Researcher: The target is a DUF4242 domain-containing protein from Halobacteria.

Target sequence: MSDQVHEQELEDFLILRDLDETITETELEAAGEQSGEALATLRDEGVDIRWVESEVLTTEDGDVTGTFCHYRAESEAAIREHADRAGLPATRIDRRGEPLEGE

Starting binder: SRRRRRARLLTARFNRRIARYRRRGLSERKVRALQAVFQEKLDEALRTGAPHPELSIIFLMGQAMAPQ

A model of the two together, with the target as the first chain:
Amino acid sequence: MSDQVHEQELEDFLILRDLDETITETELEAAGEQSGEALATLRDEGVDIRWVESEVLTTEDGDVTGTFCHYRAESEAAIREHADRAGLPATRIDRRGEPLEGE
Amino acid sequence: SRRRRRARLLTARFNRRIARYRRRGLSERKVRALQAVFQEKLDEALRTGAPHPELSIIFLMGQAMAPQ
């Protein structure tokens, strides 16, 4: 007899992380490390959260002001918990809808 | 050209960071993945004129250090 496997449906989220101040490349690198550690920890705890893509936001002069991130996660709560553990802002969280294709 | 010189400078900076991460234990599988992403981002920036392709790579390299 086959066993029924519990599957969690992942939702796609877009997260704006607006920093109060610009950060250096060293601080950006550290933010990446903190994000990755939080992802690994949450996955070890059974939370299904997956990073897809991130873009860095800058001023005209190239100073880093934030990120715009795409994650797949079991819930918005998972996105907020990741942000809290990583010490990163989750200024705005939206569910990702259908892409507007440019092709 | 200026664009080619910038590409060489960005690649040198990337390679120095990769070397540092290898010493900290970054696996060769992750190194190869980062090299592929770096090349993709660099090629895109050269094609489109994007001003700061290295910034996303800096974030991604930090993120890749997380344990598996």
């Amino acid at each position: 007899m086959s066993d029924q496997v519990h599957e969690q449906e992942l939702e796609d989220f877009l997260i704006l992380r607006d920093l109060d101040e610009t950060i250096t490349e060293t601080e950006l690198e550290a933010a990446g490390e903190q994000s990755g550690e939080a992802l690994a920890t949450l996955r070890d705890e059974g939370v299904d959260i997956r990073w897809v893509e991130s873009e860095v936001l800058t001023t005209e002069d190239g100073d880093v002001t934030g990120t715009f991130c795409h994650y797949r996660a079991e819930s918005e709560a998972a996105i907020r918990e990741h942000a809290d553990r990583a010490g990163l802002p989750a200024t705005r969280i939206d569910r990702r809808g259908e892409p507007l294709e440019g092709e | 050209s200026r664009r080619r010189r910038r590409a060489r400078l960005l690649t040198a900076r990337f390679n120095r960071r990769i070397a540092r991460y290898r010493r900290r234990g970054l696996s060769e599988r992750k190194v190869r993945a980062l090299q592929a992403v770096f090349q993709e981002k660099l090629d895109e920036a050269l094609r489109t004129g994007a001003p700061h392709p290295e910034l996303s790579i800096i974030f991604l390299m930090g993120q890749a250090m997380a344990p598996q």

Modeller: All structures and outcomes here are computed predictions, and none is confirmed by experiment.

Researcher: The first trial puts R13I, R20N and F59I into the binder. In helix 1, R13 forms a salt bridge with target E25, while R20 has no lasting contact. In helix 3, F59 rests on target L28, A31 and G32. What happens?

Modeller: The variant ranks far lower, and cannot be placed reliably on the target. Losing the salt bridge or the aromatic ring could be responsible, but the three mutations cannot be separated.

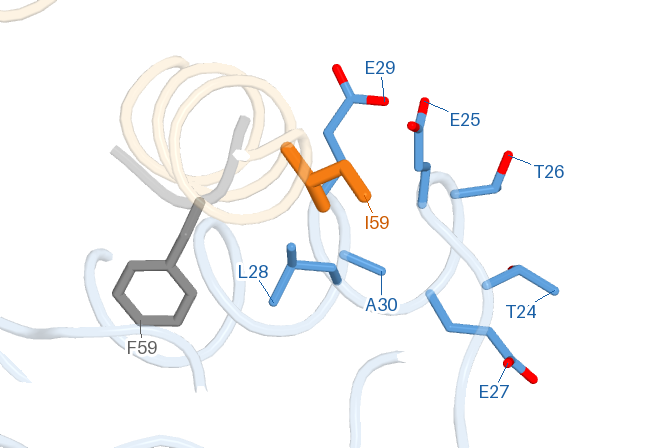
F59I overlaid on the earlier pose, with the old side chain gray, the new one orange, and target residues including E25, L28 and E29 blue. The close-ups each come from a single predicted structure, whose polar contacts are dashed; a bond that most other predictions lack is treated as absent in the text.

Researcher: What about A45F, at a binder helix 2 position with no steady target partner?

Modeller: Predicted binding is essentially unchanged. The phenylalanine finds no partner either, probably because it lies away from the interface. The starting binder remains the working design.

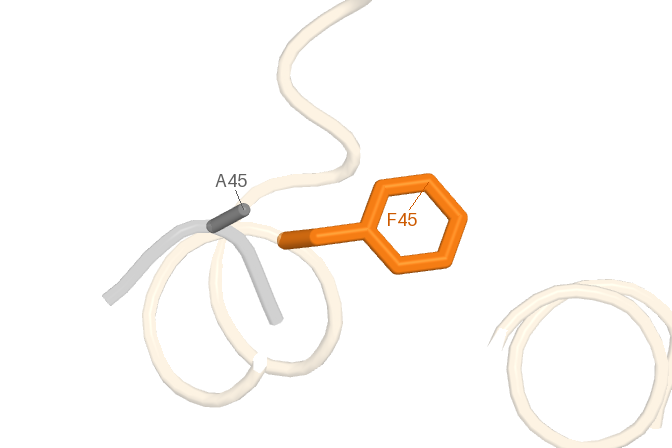
A45F, with no target residue near enough to draw.

Researcher: Next come I58E, F59Y and P67L. Binder I58 lies against target E25, L28 and E29, next to F59, and loop residue P67 grazes target A40.

Modeller: Together they are predicted to impair binding severely, and no dependable pose emerges. A glutamate facing two target glutamates could be repelled, though this trial does not isolate it.

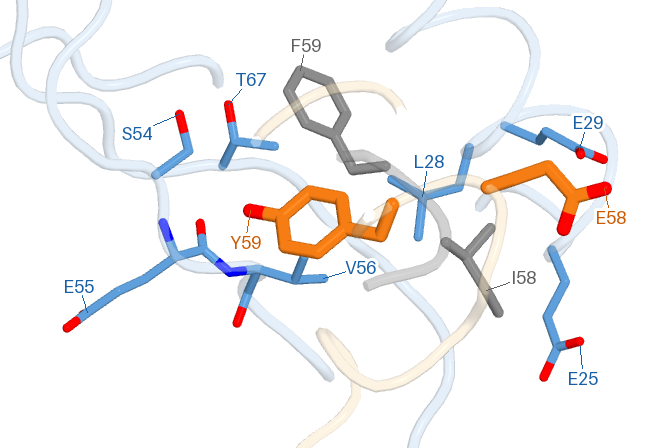
F59Y and I58E overlaid on the earlier pose, near target E25, L28, E29 and S54.

Researcher: And F59Y alone, changing the ring that sits on target L28, A31 and G32?

Modeller: It is predicted to bind better and becomes the working design. Tyrosine keeps those helix contacts and adds target strand residues S54 and T67, so its hydroxyl probably extends the ring's reach. This points to I58E, P67L or both as the previous trial's problem.

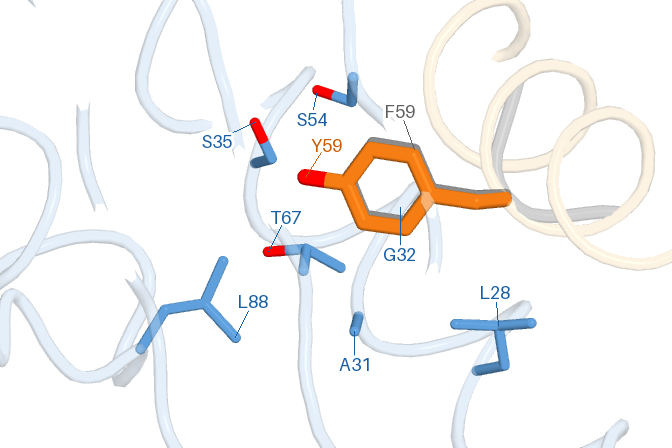
F59Y among target L28, A31, G32, S54 and T67.

Researcher: How do R2E, Y59F and G62A fare? Binder R2 in helix 1 has no stable contact, Y59 spans the target's helix and strands, and binder G62 in helix 3 skims target E29, G32 and E33.

Modeller: They rank about level with the working design and are not kept. F59 gives up target S54 and T67, while A62 settles against the residues glycine skimmed. Binder L55 gains target E25, and binder Q63 gains target L39 but loses its backbone hydrogen bond to G32. The added packing may offset the losses.

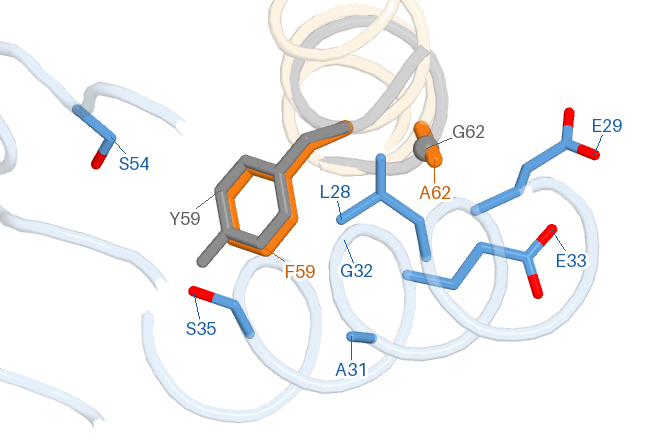
Y59F and G62A beside target L28, E29, G32 and E33.

Researcher: What if Y59L replaces the tyrosine touching target L28, A31, G32, S54 and T67?

Modeller: The predicted effect is negative. Leucine retains only target L28, although binder L55 picks up target E25. It seems too short to span the surface that the ring covers.

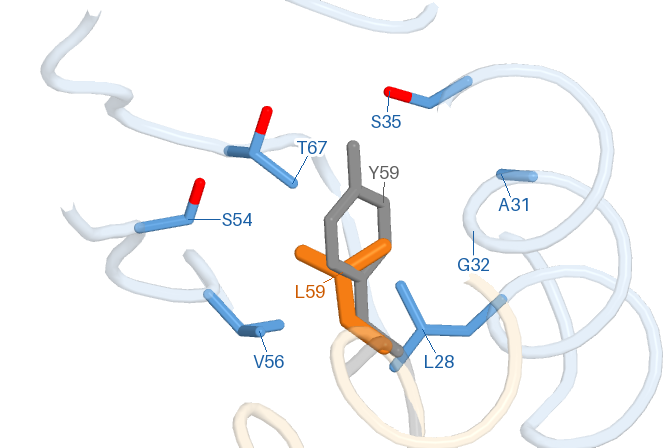
Y59L with target L28, A31, G32, S54 and T67.

Researcher: A66E changes a binder loop alanine that nestles against target G36 and E37.

Modeller: That variant is predicted to bind far worse, with its placement unresolved. Glutamate is probably too large for such a close approach to the helix, and it would bring negative charge beside target E37.

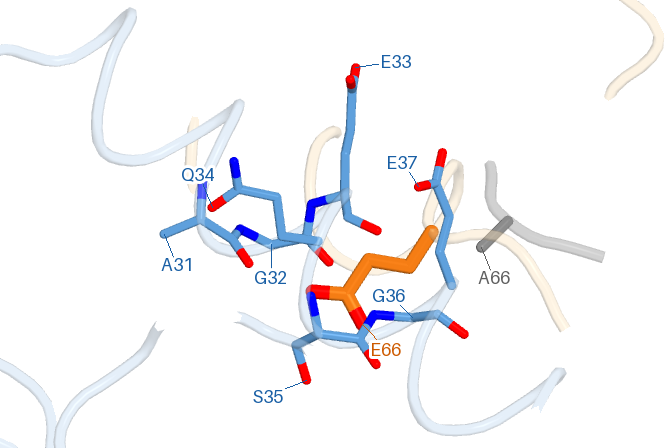
A66E overlaid on the earlier pose, near target E33, G36 and E37.

Researcher: What does R13P do to the binder, where arginine pairs with target E25?

Modeller: It is predicted to impair binding greatly, leaving no trustworthy pose. Proline removes the charge and also tends to disrupt helices, so either effect could be at work.

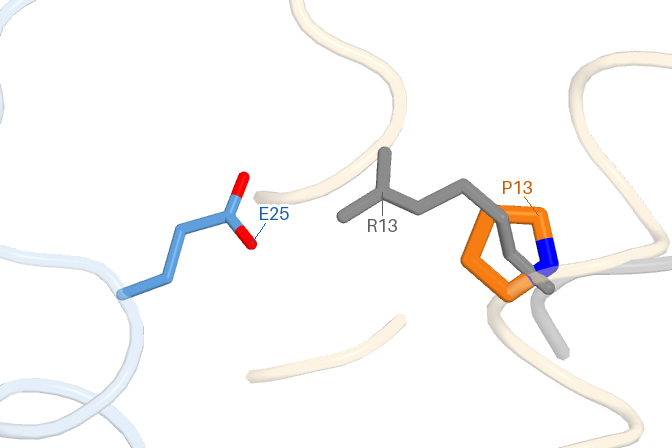
R13P overlaid on the earlier pose, with target E25.

Researcher: One turn along binder helix 1, R17 also forms a salt bridge with target E25. How does R17N compare?

Modeller: It ranks far lower, and the complex is uncertain. A short, neutral asparagine presumably cannot replace arginine's long reach to this acidic patch.

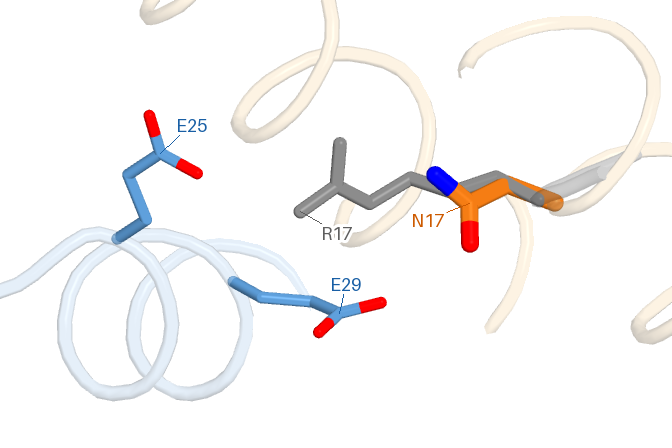
R17N overlaid on the earlier pose, with target E25 and E29.

Researcher: Now take R17K, Y59L and G62S. The old binder residues respectively pair with target E25, cover the patch around target L28, and brush the helix around target G32.

Modeller: The combination is predicted to bind worse. K17 loses the salt bridge and only grazes target E29, and L59 touches just target V56. S62 contacts target E29 and G32, hydrogen bonding to the E29 backbone. Binder L55 gains target E25, but binder I58 loses target L28 and Q63 loses its backbone bond to target G32. Y59L already ranks lower alone, so the other mutations' roles are unclear.

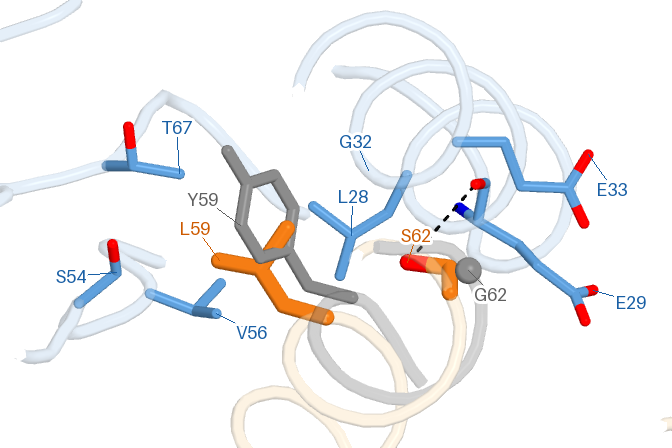
Y59L and G62S near target L28, E29, G32 and V56.

Researcher: Binder Q63, in helix 3, lies against target G32 and W51 and hydrogen bonds to S35 and the G32 backbone. What follows from Q63R?

Modeller: The predicted effect is strongly negative, with no reliable placement. Although the target is acidic, this spot beside a tryptophan may have no room for a longer, charged side chain.

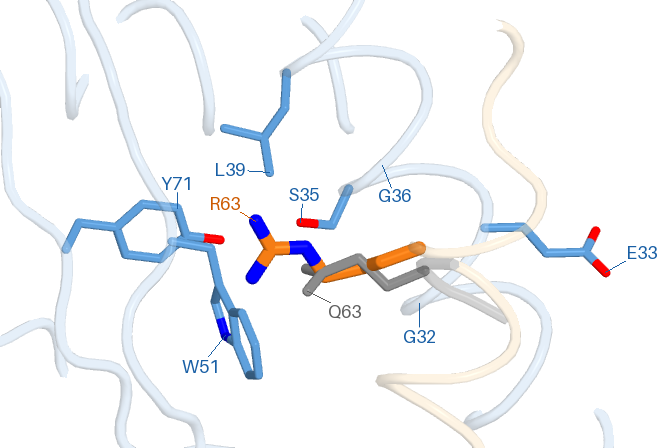
Q63R overlaid on the earlier pose, near target G32, S35 and W51.

Researcher: What about R17Y, R20Y and G62K? In the working design, R17 pairs with target E25, R20 now pairs with target E29, and binder G62 lightly touches the target helix.

Modeller: This set ranks far lower and yields no convincing complex. Removing the salt bridges and crowding binder position 62 are both plausible causes.

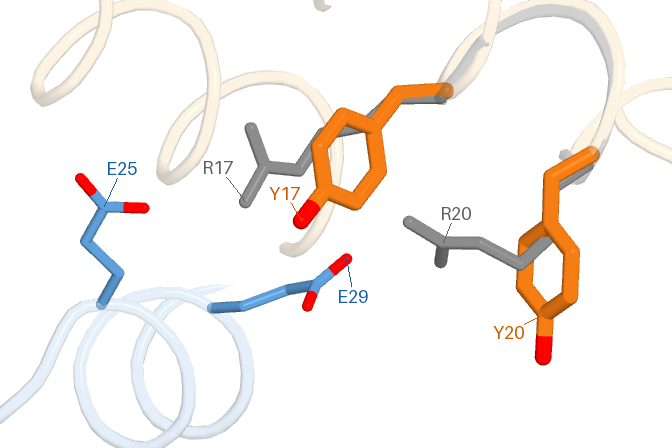
R17Y and R20Y overlaid on the earlier pose, with target E25 and E29.

Researcher: And G62Y by itself, where the binder's glycine skims target E29, G32 and E33?

Modeller: It is predicted to bind much worse, without a settled pose. The two helices probably pass too close here to admit an aromatic ring.

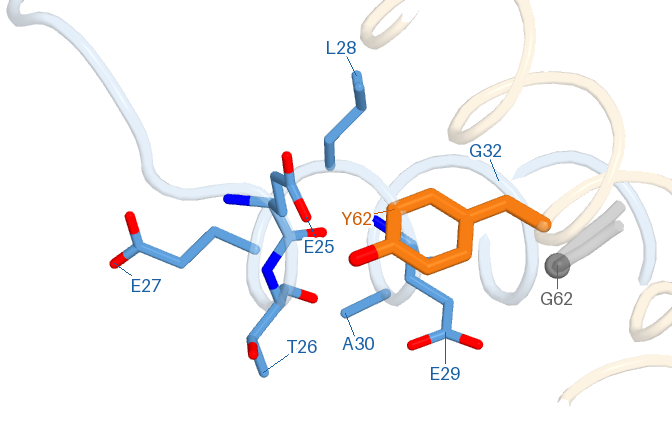
G62Y overlaid on the earlier pose, near target L28, E29 and G32.

Researcher: The next trial combines R13F, I58Y and Q63H. Binder R13 pairs with target E25, I58 rests on target E25, L28 and E29, and Q63 meets target G32, S35 and W51.

Modeller: The predicted effect is large and negative. The pose is too uncertain to assign new contacts. Lost charge or poorly fitting rings might explain it, but no single mutation can be blamed.

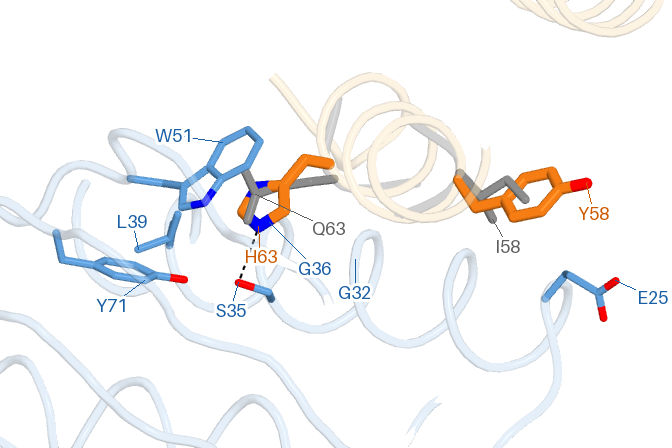
Q63H and I58Y with target E25, G32, S35 and W51.

Researcher: Y21L replaces a tyrosine in binder helix 1 that leans on target E29 and hydrogen bonds to it. What is the result?

Modeller: It is predicted to improve binding greatly, and joins F59Y in the working design. Leucine only brushes target E29, and binder Q63 loses its hydrogen bond to target S35, so the contacts do not explain the gain. Leucine might suit the binder's own helix better.

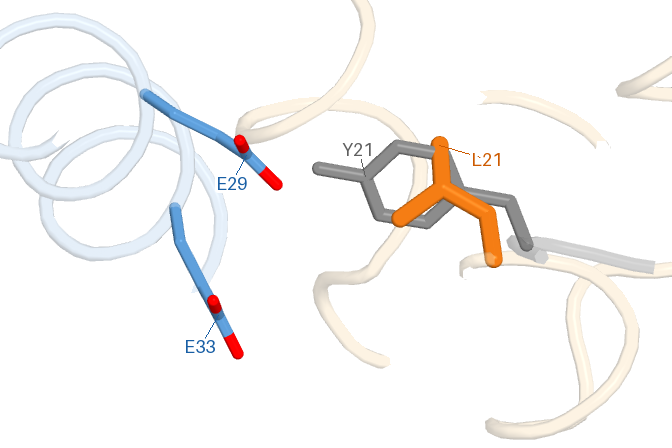
Y21L beside target E29 and E33.

Researcher: Consider H52F, Y59R and Q63R. Binder loop residue H52 touches the target's G62, Y59 covers target L28, A31, G32 and T67, and Q63 meets target G32 and W51.

Modeller: The variant ranks far lower, with no dependable placement. Q63R alone had a similar effect earlier and may suffice here, leaving the other two hard to judge.

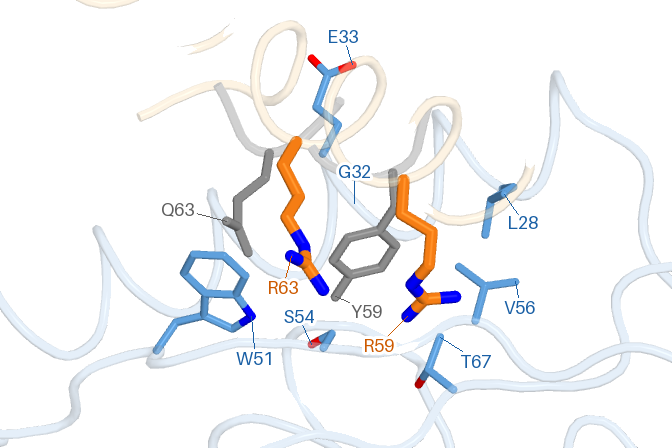
Y59R and Q63R overlaid on the earlier pose, near target L28, G32, W51 and T67.

Researcher: How about R17H, Y59H and G62Y? Binder R17 now bridges to both target E25 and E29, while binder Y59 and G62 sit as before around target G32.

Modeller: These are predicted to impair binding sharply, and the pose is unresolved. That fits the earlier results for G62Y and for shortening R17, though neither histidine is tested alone.

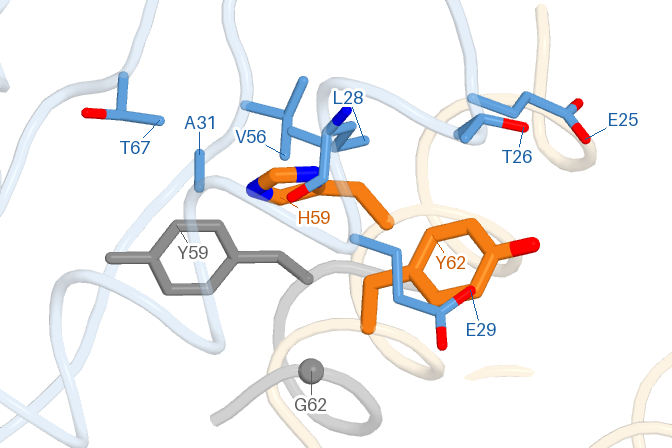
Y59H and G62Y overlaid on the earlier pose, near target L28, E29, A31 and T67.

Researcher: What does Q63M do, where the binder's glutamine rests on target G32 and W51?

Modeller: The predicted effect is about neutral, so the working design stays. Methionine makes the same contacts, suggesting that a flexible, uncharged side chain matters more here than the amide.

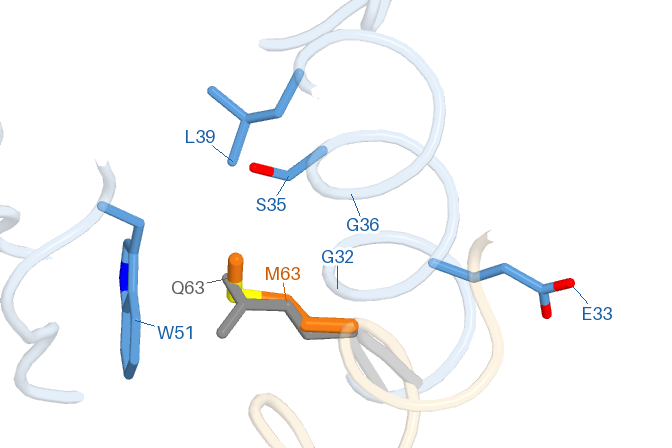
Q63M with target G32, S35 and W51.

Researcher: Suppose Q63M comes with L55G and S56E, also in binder helix 3. L55 lies against target L28, V56 and V64, and S56 just reaches target V56.

Modeller: This ranks higher, and all three enter the working design. G55 barely reaches target L28 and V56, E56 presses against target E55 and V56 despite the like charge, and M63 keeps target G32 and W51. Binder G62 gains a backbone hydrogen bond with target E33, while binder R17 loses its bridge to target E29. The helix may sit a little differently. Since Q63M alone is neutral, the gain probably involves L55G or S56E, but neither is isolated.

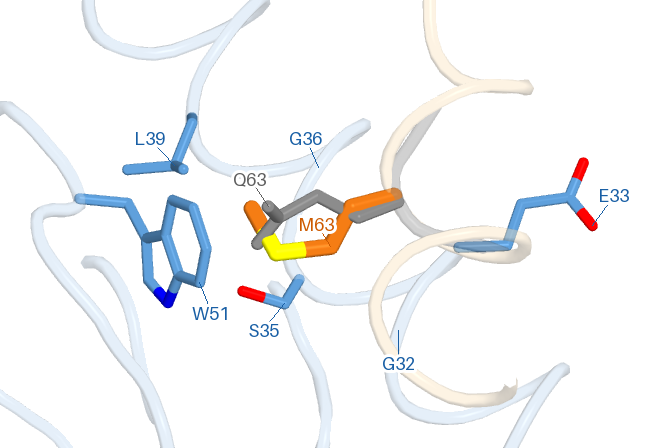
Q63M amid target G32, G36, L39 and W51.

Researcher: Which design ranks highest overall?

Modeller: The one carrying Y21L, L55G, S56E, F59Y and Q63M. It is predicted to bind far better than the start, with a confidently modelled interface.

Final binder: SRRRRRARLLTARFNRRIARLRRRGLSERKVRALQAVFQEKLDEALRTGAPHPEGEIIYLMGMAMAPQ

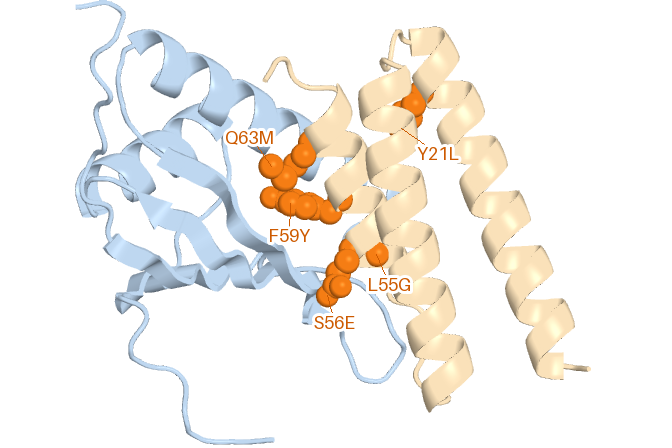
The whole final complex, with the target pale blue, the binder pale orange, and side chains that differ from the start as orange spheres.

Researcher: So what does this target want from a binder?

Modeller: The predictions favor a helix laying uncharged side chains across target L28, G32 and W51. On the binder, that means I58 against target L28, a tyrosine at 59 reaching from the target's helix to its strands, and L60 with methionine or glutamine at 63 against target W51. They favor small residues at binder positions 62 and 66, where the target helix comes close.

Alongside, binder R17 and R24 pair with target E25 and E33, though only R17 is tested. Leucine is preferred to tyrosine at binder position 21, and G55 with E56 is supported only in combination with M63.

In the binder, the predictions disfavor proline at 13, asparagine at 17, leucine at 59, a bulky ring at 62, arginine at 63 and glutamate at 66. Glutamate at 58 is also suspect, although it appears only alongside other mutations.